# Designing an antibody Fv against a glutaredoxin-like protein

The binder covered a surface of helices and neighbouring loops, where hydrophobic and charged side chains lay close together. The target was a glutaredoxin-like protein from Boreoeutheria.

Target sequence: MLWFQGNSMQLAKHSFLLLLRNLSASKTALPVLTLFTKDPCPLCDEAKEVLEPYRNRFILQEVDITLPENSAWYDRYKFDIPVFHLNGQFLMMHRVNLSKLEKQLQKLEQQGAGG

Starting Fv: VH: EVQLQESGPSLVKPSQTLSLTCSVTGDSITNGYWSWIRKFPGNKLEYMGYIFYNGKTFYHPSLKSRISITRDTSKNQHYLQLSSVTTEDTATYYCANSRLEYWGEGTLVTVSA VL: DIVLTQSPATLSVTPGDSVSLSCRASQSVVIALHWYQQKSHESPRLLIKYASRSVSGIPSRFSGSGSGTDFTLSINSVETEDFGMYFCQQSNELPYTFGGGTKLEIK

A model of the two together, with the target as the first chain:
Amino acid sequence: MLWFQGNSMQLAKHSFLLLLRNLSASKTALPVLTLFTKDPCPLCDEAKEVLEPYRNRFILQEVDITLPENSAWYDRYKFDIPVFHLNGQFLMMHRVNLSKLEKQLQKLEQQGAGG
Amino acid sequence: EVQLQESGPSLVKPSQTLSLTCSVTGDSITNGYWSWIRKFPGNKLEYMGYIFYNGKTFYHPSLKSRISITRDTSKNQHYLQLSSVTTEDTATYYCANSRLEYWGEGTLVTVSA
Amino acid sequence: DIVLTQSPATLSVTPGDSVSLSCRASQSVVIALHWYQQKSHESPRLLIKYASRSVSGIPSRFSGSGSGTDFTLSINSVETEDFGMYFCQQSNELPYTFGGGTKLEIK
């Protein structure tokens, strides 16, 4: 399974992601931080505010779990949003953990710089 | 604007259960999570715990055996219960929102025989 | 638990002086460090969030700096209404913790 979990909701947004995929074939591509959210989600809004200083270190992808194509994500996460995946892997939920995010971003940036 | 107000008894005897109510206006308690904090004599602040919008709780490990945080979403209220109190639980008790930006006025609870 | 150590414990100043209050964390909190003021008979008031971010309605004489383990709250030209306690608080890990406070006395 590719890191595009919840693929059915992403069809309209995947034109943008295809452009990013072409860029990510180089070792300069930014990691994708996926925020599982809904409307309204005040904690998700709070989380985005916290992430603002880090926006140049990742691409933010928002997945609305209430859309019909995302029913699997809704079933999994409806009581735990905001939920974050980094490059398709679960990272954190309920709130932003800056120490965990910083550690993972540094790790990915060192791997890209080393390559 | 979010407003929070604590209410409950100001005097509790040792071994009893301290029970406080936080009433919230200007926001729904089904949004985010809602916290209790206390300030001891001598200006020490302790984060006691929260209730998340899904009903799950976090409790400070030192209080875990004695604390209960619950809610009534129809009244837009959340509640603190602290059992088996001693004089060391004498403090001003506050409720606050998830970012600890909006605080209630606080209520002094004295534990005394 | 992350221990926050504030210094000095008490700071006596004349209105118009500029002061700096220190908060040191026992381990990195990145920028998840917030500053509060508590005047007598009042609730804590958030002054600075995430180390250096301003809060709506707070006078511009309050500013914050630092990251990691060392943080500073600066008050430029202290006013008489600034008397009270100042606390730092970290939100990087649960349980959230507070510093022991700095008492600002105006003399």

All complexes were modelled, so the structures and binding outcomes are predictions rather than measurements. Binder residues are marked HC (heavy chain) or LC (light chain), and unmarked residues belong to the target. Numbering is sequential along each chain.

## 1. HC Y53F and LC I31L

HC Tyr53, in CDR-H2, packed against Leu43 and Phe79 and hydrogen-bonded to the Ile81 backbone. LC Ile31, in CDR-L1, lay against Leu98. With these mutations, predicted affinity fell sharply from that of the starting design. The variant could not be placed reliably on the target. Phenylalanine lacks the hydroxyl that probably bonded to Ile81, although the leucine may also have contributed.

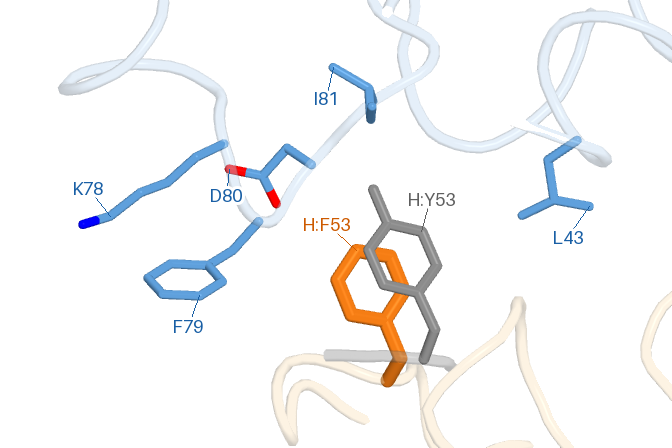
HC Y53F (old side chain gray, new orange) beside target residues Leu43, Phe79 and Ile81 (blue). These views use one predicted model apiece and draw its polar contacts as dashes; the description keeps to bonds found in a majority of the models.

## 2. LC R53N

LC Arg53, in CDR-L2, hydrogen-bonded to the backbone of Glu49. The thing to know about this mutation is that it greatly weakened the predicted interaction. No dependable binding pose emerged. Asparagine is probably too short to reach that backbone, and it gives up a positive charge beside an acidic helix.

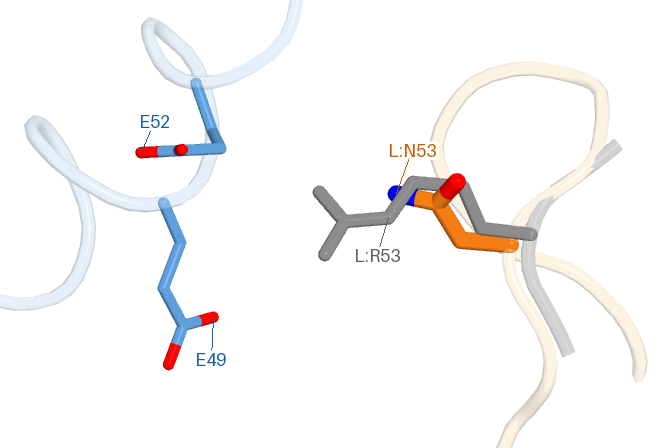
LC R53N near Glu49 and Glu52.

## 3. HC G32M and N54I

HC Gly32, in CDR-H1, grazed Leu43, while HC Asn54, in CDR-H2, packed on Phe79 and hydrogen-bonded to its backbone. Once both mutations were in the sequence, expected affinity was far lower. The binder's position became uncertain. Isoleucine's side chain cannot hydrogen-bond to the Phe79 loop, a plausible cause, though the methionine's effect could not be separated.

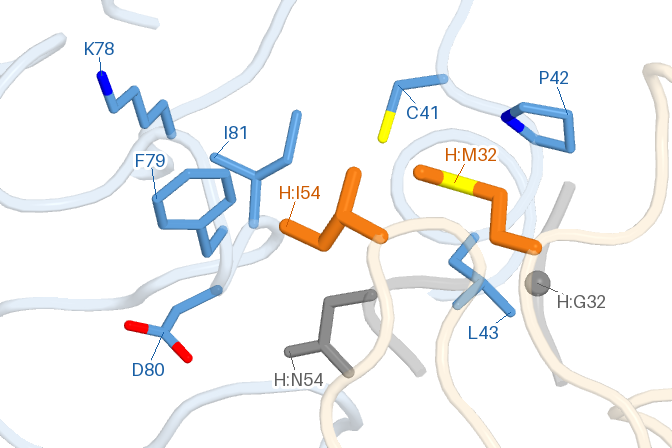
HC N54I and G32M with Pro42, Leu43, Phe79 and Asp80.

## 4. HC Y33G and LC V30K

HC Tyr33, in CDR-H1, rested on Leu43, and LC Val30, in CDR-L1, on Leu98 and Ser99. With this pair, modelled affinity dropped steeply. No convincing pose was found. Glycine removed a ring from one hydrophobic patch and lysine brought charge to another, so either could have been responsible.

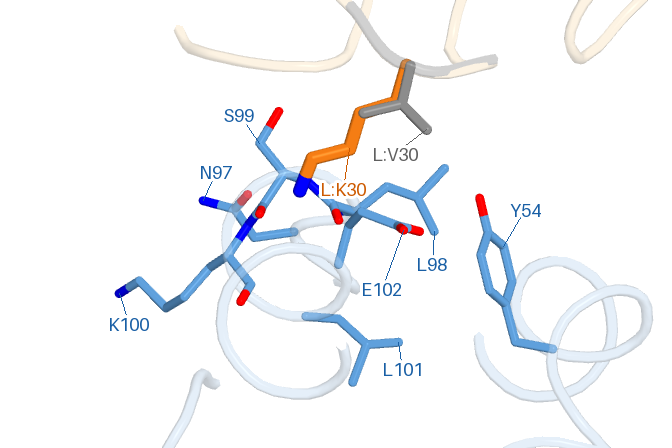
LC V30K, laid onto the earlier design's pose, near Leu98, Ser99 and Glu102.

## 5. HC F52L, HC N54M and LC Y96F

HC Phe52, in CDR-H2, packed against Leu43 and His94, and HC Asn54 held the Phe79 backbone. LC Tyr96, in CDR-L3, only brushed Arg95. The thing to know about these mutations is that they weakened predicted binding. The pose was unreliable, but losing both an aromatic face and a hydrogen-bonding amide from CDR-H2 offered a likely explanation.

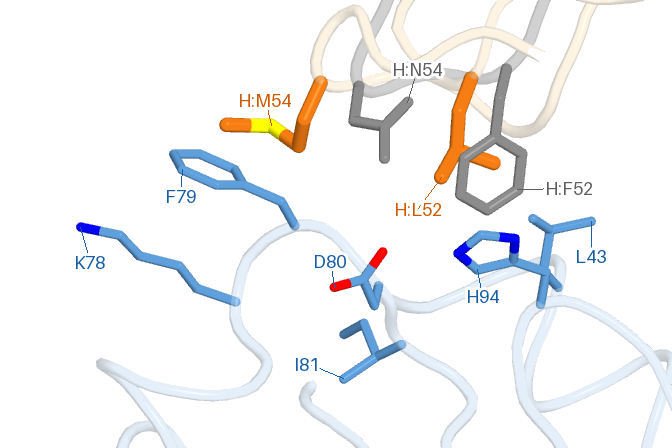
HC F52L and N54M with Leu43, Phe79 and His94.

## 6. LC N92D

LC Asn92, in CDR-L3, hydrogen-bonded to the side chain and backbone of Ser99. Once aspartate was in the sequence, predicted affinity was higher, and this variant became the best design so far.

LC Asp92 kept both bonds and added one from its own backbone to Arg95. Elsewhere, HC Tyr53 and LC Arg53 gained hydrogen bonds to the backbones of Asp80 and Val50, respectively, while HC Lys56 lost its salt bridge with Asp80. A carboxylate is a strong hydrogen-bond acceptor and probably suited Ser99, near the start of a helix.

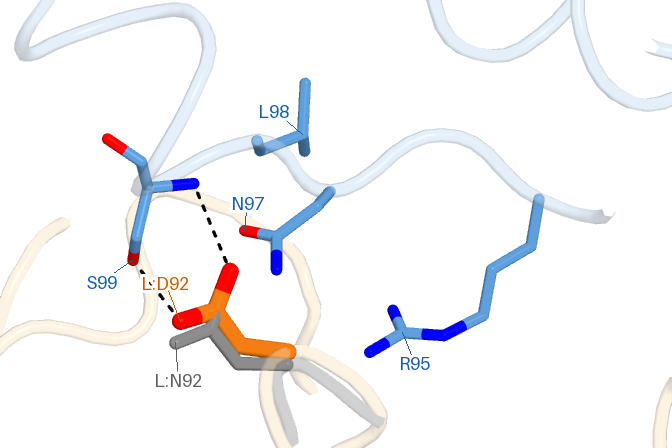
LC N92D with Arg95, Asn97 and Ser99.

## 7. HC G32R and LC Y96L

HC Gly32 and LC Tyr96 made only glancing contact with Leu43 and Arg95, respectively. With these mutations, computed affinity stayed about where it was, and neither was kept. HC Arg32 packed on Leu43 and formed a salt bridge with Glu46. LC Leu96 made no lasting contact, and HC Tyr53 lost its bond to Asp80. The gains and losses may have cancelled.

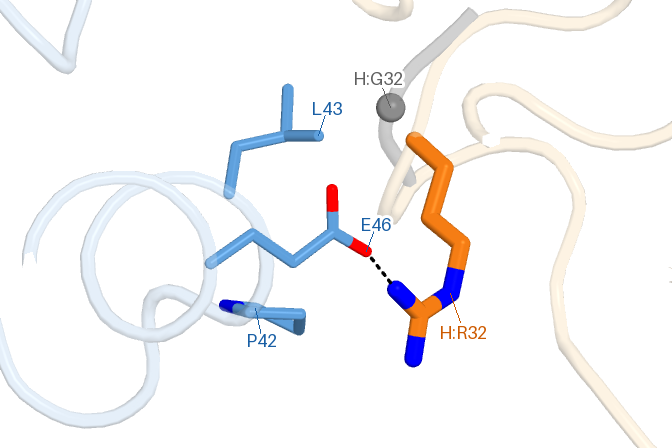
HC G32R with Pro42, Leu43 and Glu46.

## 8. HC F52H, LC I31Y and LC R53F

HC Phe52 lay against Leu43 and His94, and LC Ile31 against Leu98. LC Arg53 bonded to the Glu49 and Val50 backbones and packed on Pro53. The thing to know about this combination is that it severely weakened the modelled interaction. No trustworthy pose remained. Removing LC Arg53 had already been costly alone, and phenylalanine could not replace its hydrogen bonds, though the other mutations may have added to the loss.

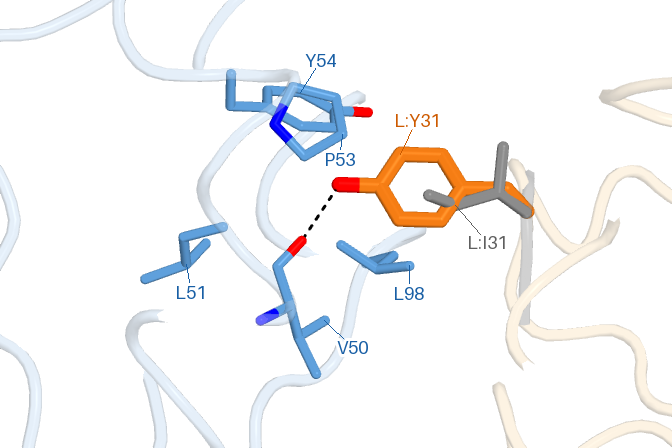
LC I31Y with Val50, Pro53, Tyr54 and Leu98.

## 9. HC N31R, G32N and R99N

In CDR-H1, HC Asn31 had no consistent contact and HC Gly32 grazed Leu43. HC Arg99, in CDR-H3, packed on Glu46 and formed salt bridges with Glu46 and Glu49. Once these mutations were in the sequence, expected affinity was higher, and all three passed into the best design so far.

HC Arg31 packed on Pro42, HC Asn32 on Leu43 and HC Asn99 on Glu46. HC Ser98 gained a hydrogen bond to Glu46, while both salt bridges and the bond from HC Tyr53 to Asp80 disappeared. Wider coverage of the helix perhaps outweighed the salt bridges, which often contribute little when exposed to water. No single mutation could be credited.

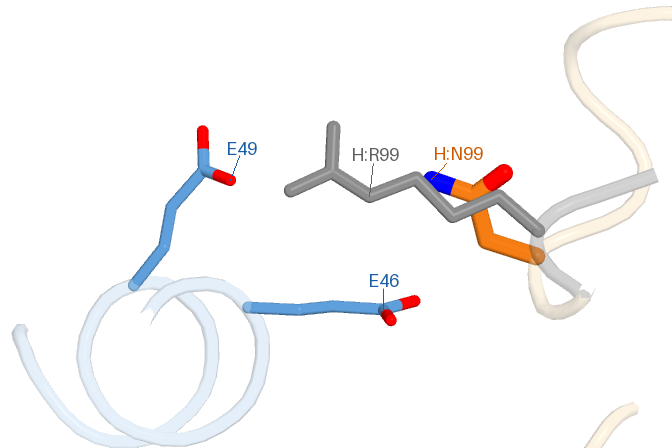
HC R99N with Glu46 and Glu49.

## 10. HC I29D and R31S

HC Ile29, in CDR-H1, made no regular contact with the target, whereas HC Arg31 rested on Pro42. With both replaced, predicted affinity fell a long way. The model settled on no clear pose. Serine probably gave up the Pro42 contact, and since an isoleucine at HC 29 typically points inward to support the loop, aspartate may have distorted CDR-H1.

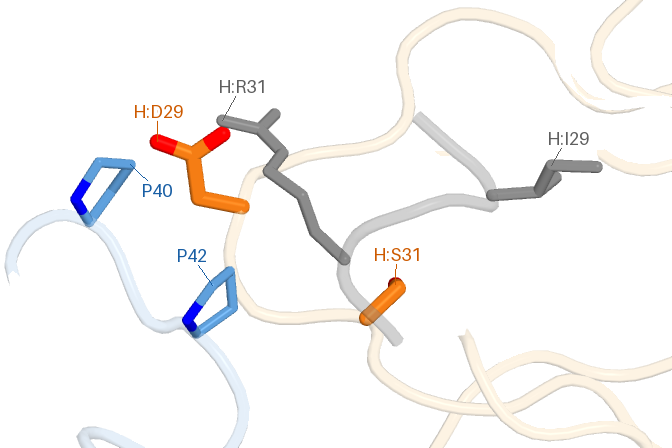
HC R31S and I29D, laid onto the earlier design's pose, near Pro40 and Pro42.

## 11. HC Y53R, LC I31L and LC Y50L

HC Tyr53 packed on Leu43, Phe79 and Ile81 and bonded to the Ile81 backbone. LC Ile31 touched Leu98, and LC Tyr50, in CDR-L2, spanned Val50 and Leu98. The thing to know about these mutations is that they greatly weakened predicted binding.

HC Arg53 lost Phe79 but kept the other contacts, and HC Asn32 came off Leu43. LC Leu31 shifted to Pro53 and Tyr54, and LC Leu50 reached only Val50, so neither covered Leu98. New salt bridges, from HC Lys56 to Asp80 and LC Arg53 to Glu49, apparently could not make up for the lost packing.

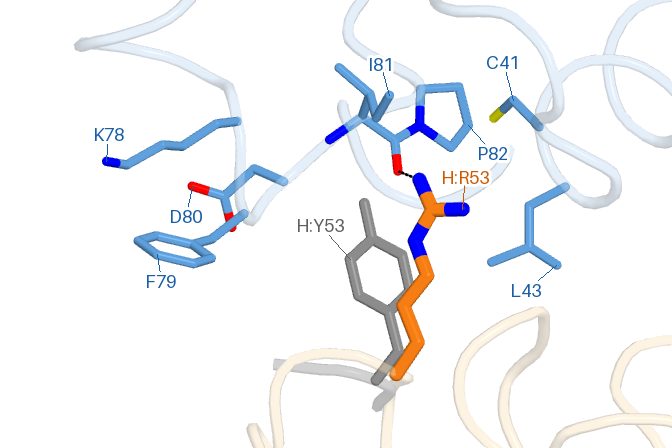
HC Y53R with Leu43, Phe79, Asp80 and Ile81.

## 12. HC N54K and LC S91R

HC Asn54 packed on Phe79 and hydrogen-bonded to its backbone and to Asp80. LC Ser91, in CDR-L3, bonded through its own backbone to Arg95. Once these mutations were in the sequence, computed affinity was much lower. The variant could not be positioned with confidence. Lysine probably could not reproduce the short amide's geometry, and the new arginine may have crowded or repelled Arg95.

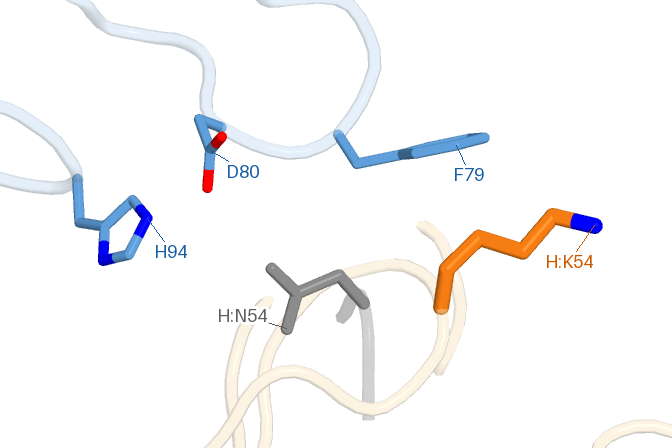
HC N54K with Phe79, Asp80 and His94.

## 13. HC F52P, HC Y53I and LC I31L

HC Phe52 and HC Tyr53 together covered Leu43, Phe79, Ile81 and His94, while LC Ile31 met Leu98. With these three mutations, expected affinity plunged. No credible pose was obtained. Both rings and the hydroxyl were gone, and proline may also have bent CDR-H2. LC I31L had appeared only alongside changes to HC Tyr53, so its own effect remained unknown.

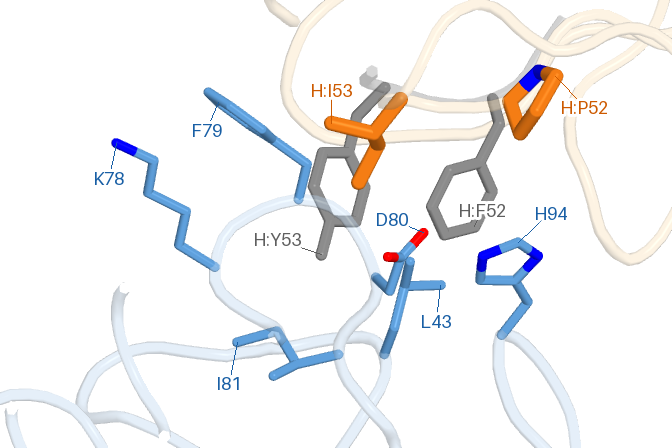
HC Y53I and F52P with Leu43, Phe79, Ile81 and His94.

## 14. HC Y53L, LC V30I and LC D92T

HC Tyr53 sat among Leu43, Phe79 and Ile81, LC Val30 packed on Leu98 and Ser99, and LC Asp92 bonded to Arg95 and Ser99. The thing to know about this set is that it weakened the modelled interaction drastically. The pose was again uncertain. Leucine's side chain could not bond to Ile81 and threonine lacked aspartate's charge, so polar anchors on both chains may have been disturbed.

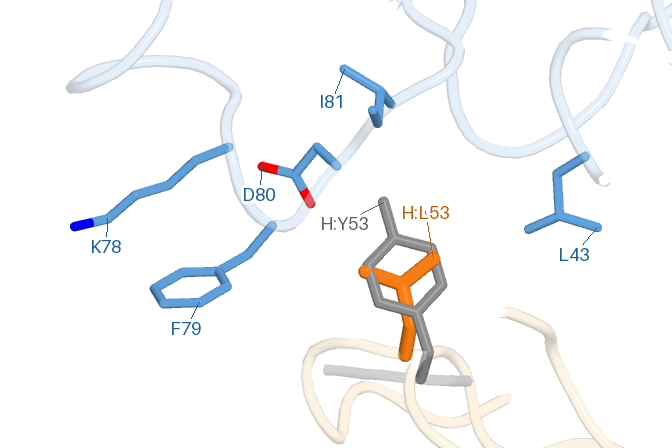
HC Y53L with Leu43, Phe79 and Ile81.

## 15. LC V55A

LC Val55, in CDR-L2, had no persistent contact with the target. Once alanine was in the sequence, predicted affinity was essentially unchanged, and the mutation was not kept. Alanine made no steady contact either, suggesting that this position lay outside the interface.

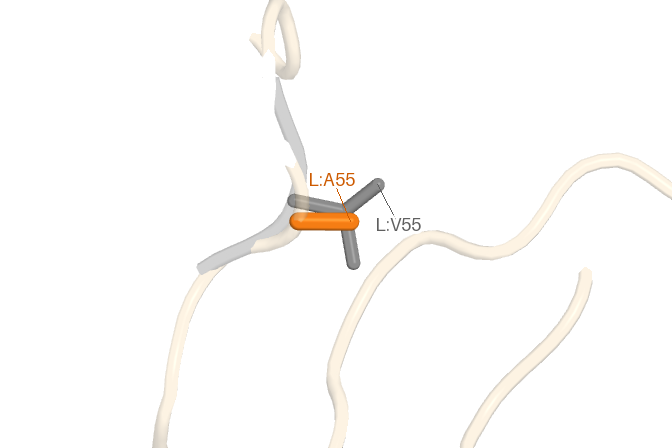
LC V55A, with no target residue close enough to be drawn.

## 16. HC K56Q and LC I31Q

HC Lys56, in CDR-H2, by now only skimmed Asp80, and LC Ile31 packed on Leu98. With both changed to glutamine, predicted affinity rose, giving a new best design so far.

LC Gln31 hydrogen-bonded to Tyr54, HC Gln56 lightly touched His94, and LC Arg53 added packing on Val50. An amide plausibly suited the polar tyrosine at the edge of the hydrophobic patch, while the lysine had little contact to lose. The two contributions were not separated.

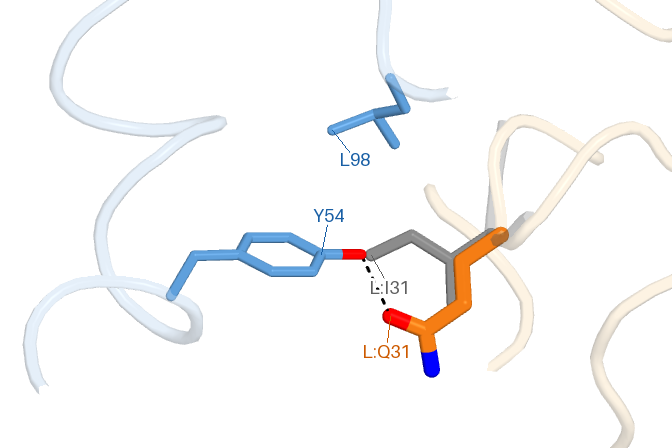
LC I31Q with Tyr54 and Leu98.

## 17. HC N99L and LC Q31I

HC Asn99 packed on Glu46, and LC Gln31 bonded to Tyr54. The thing to know about these mutations is that they weakened expected binding. HC Leu99 still touched Glu46 and LC Ile31 returned to Leu98, but the Tyr54 bond vanished, as did LC Arg53's contacts with Val50. This fitted a useful role for glutamine, although leucine beside a carboxylate could also have been unfavorable.

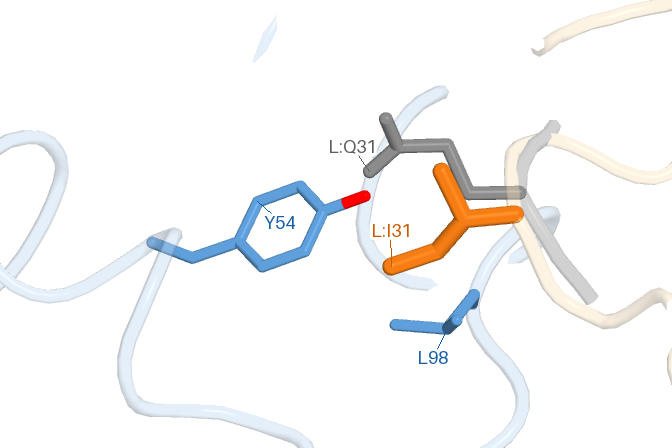
LC Q31I with Tyr54 and Leu98.

## 18. HC Y53R, HC S98G and LC V30L

HC Tyr53 packed on Leu43 and Phe79 and bonded to the Ile81 backbone. HC Ser98, in CDR-H3, bonded to Glu46, and LC Val30 touched Leu98, Ser99 and Glu102. Once these mutations were in the sequence, modelled affinity was far lower.

HC Arg53 held Ile81 but lost Leu43 and Phe79, and LC Leu30 lost Ser99. HC Gly98 made no stable contact, although HC Asn99 picked up a bond to Glu46. HC Arg31 also left Pro42, and HC Asn54 lost its bond to Phe79. The heavy chain's grip probably loosened, suggesting that the Ile81 bond was insufficient without tyrosine's ring.

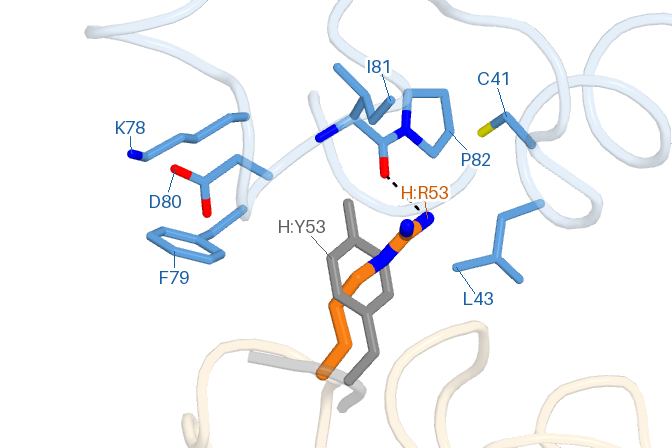
HC Y53R with Leu43, Phe79 and Ile81.

## The overall best design

Variant 16 was the best, carrying HC N31R, G32N, K56Q and R99N with LC I31Q and N92D. It was predicted to bind far better than the starting design, with a confidently modelled interface.

Final Fv: VH: EVQLQESGPSLVKPSQTLSLTCSVTGDSITRNYWSWIRKFPGNKLEYMGYIFYNGQTFYHPSLKSRISITRDTSKNQHYLQLSSVTTEDTATYYCANSNLEYWGEGTLVTVSA VL: DIVLTQSPATLSVTPGDSVSLSCRASQSVVQALHWYQQKSHESPRLLIKYASRSVSGIPSRFSGSGSGTDFTLSINSVETEDFGMYFCQQSDELPYTFGGGTKLEIK

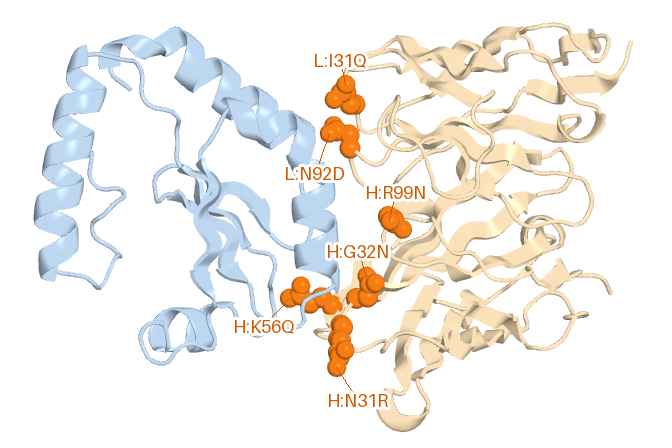
The final complex, with the target pale blue, the binder pale orange and side chains that differ from the start as orange spheres.

## What this target wants from a binder

Around Leu43 and the Phe79 loop, the predictions favored aromatic packing combined with backbone hydrogen bonds. HC Tyr33, Phe52 and Tyr53 supplied the rings, and HC Tyr53 and Asn54 the bonds. Every variant altering any of these scored as a weaker predicted binder, though always with other mutations present. HC Arg31 and Asn32 extended the coverage over Pro42 and Leu43, while the small polar HC Ser98 and Asn99 met Glu46.

On the light chain, the clearest preferences came from single mutations: a long hydrogen-bond donor, LC Arg53, for the backbone around Glu49, and a short acid, LC Asp92, for Ser99. The favored design also covered Leu98 with LC Val30 and Tyr50, offered Tyr54 an amide from LC Gln31, and paired LC Lys49 with Glu49.

The predictions argued against shortening LC Arg53, stripping the rings or the amide from CDR-H2, and uncovering Leu98. They also gave little reason to trade packing for salt bridges, since new bridges brought no net gain in the variants that had them, while two improved variants gave some up.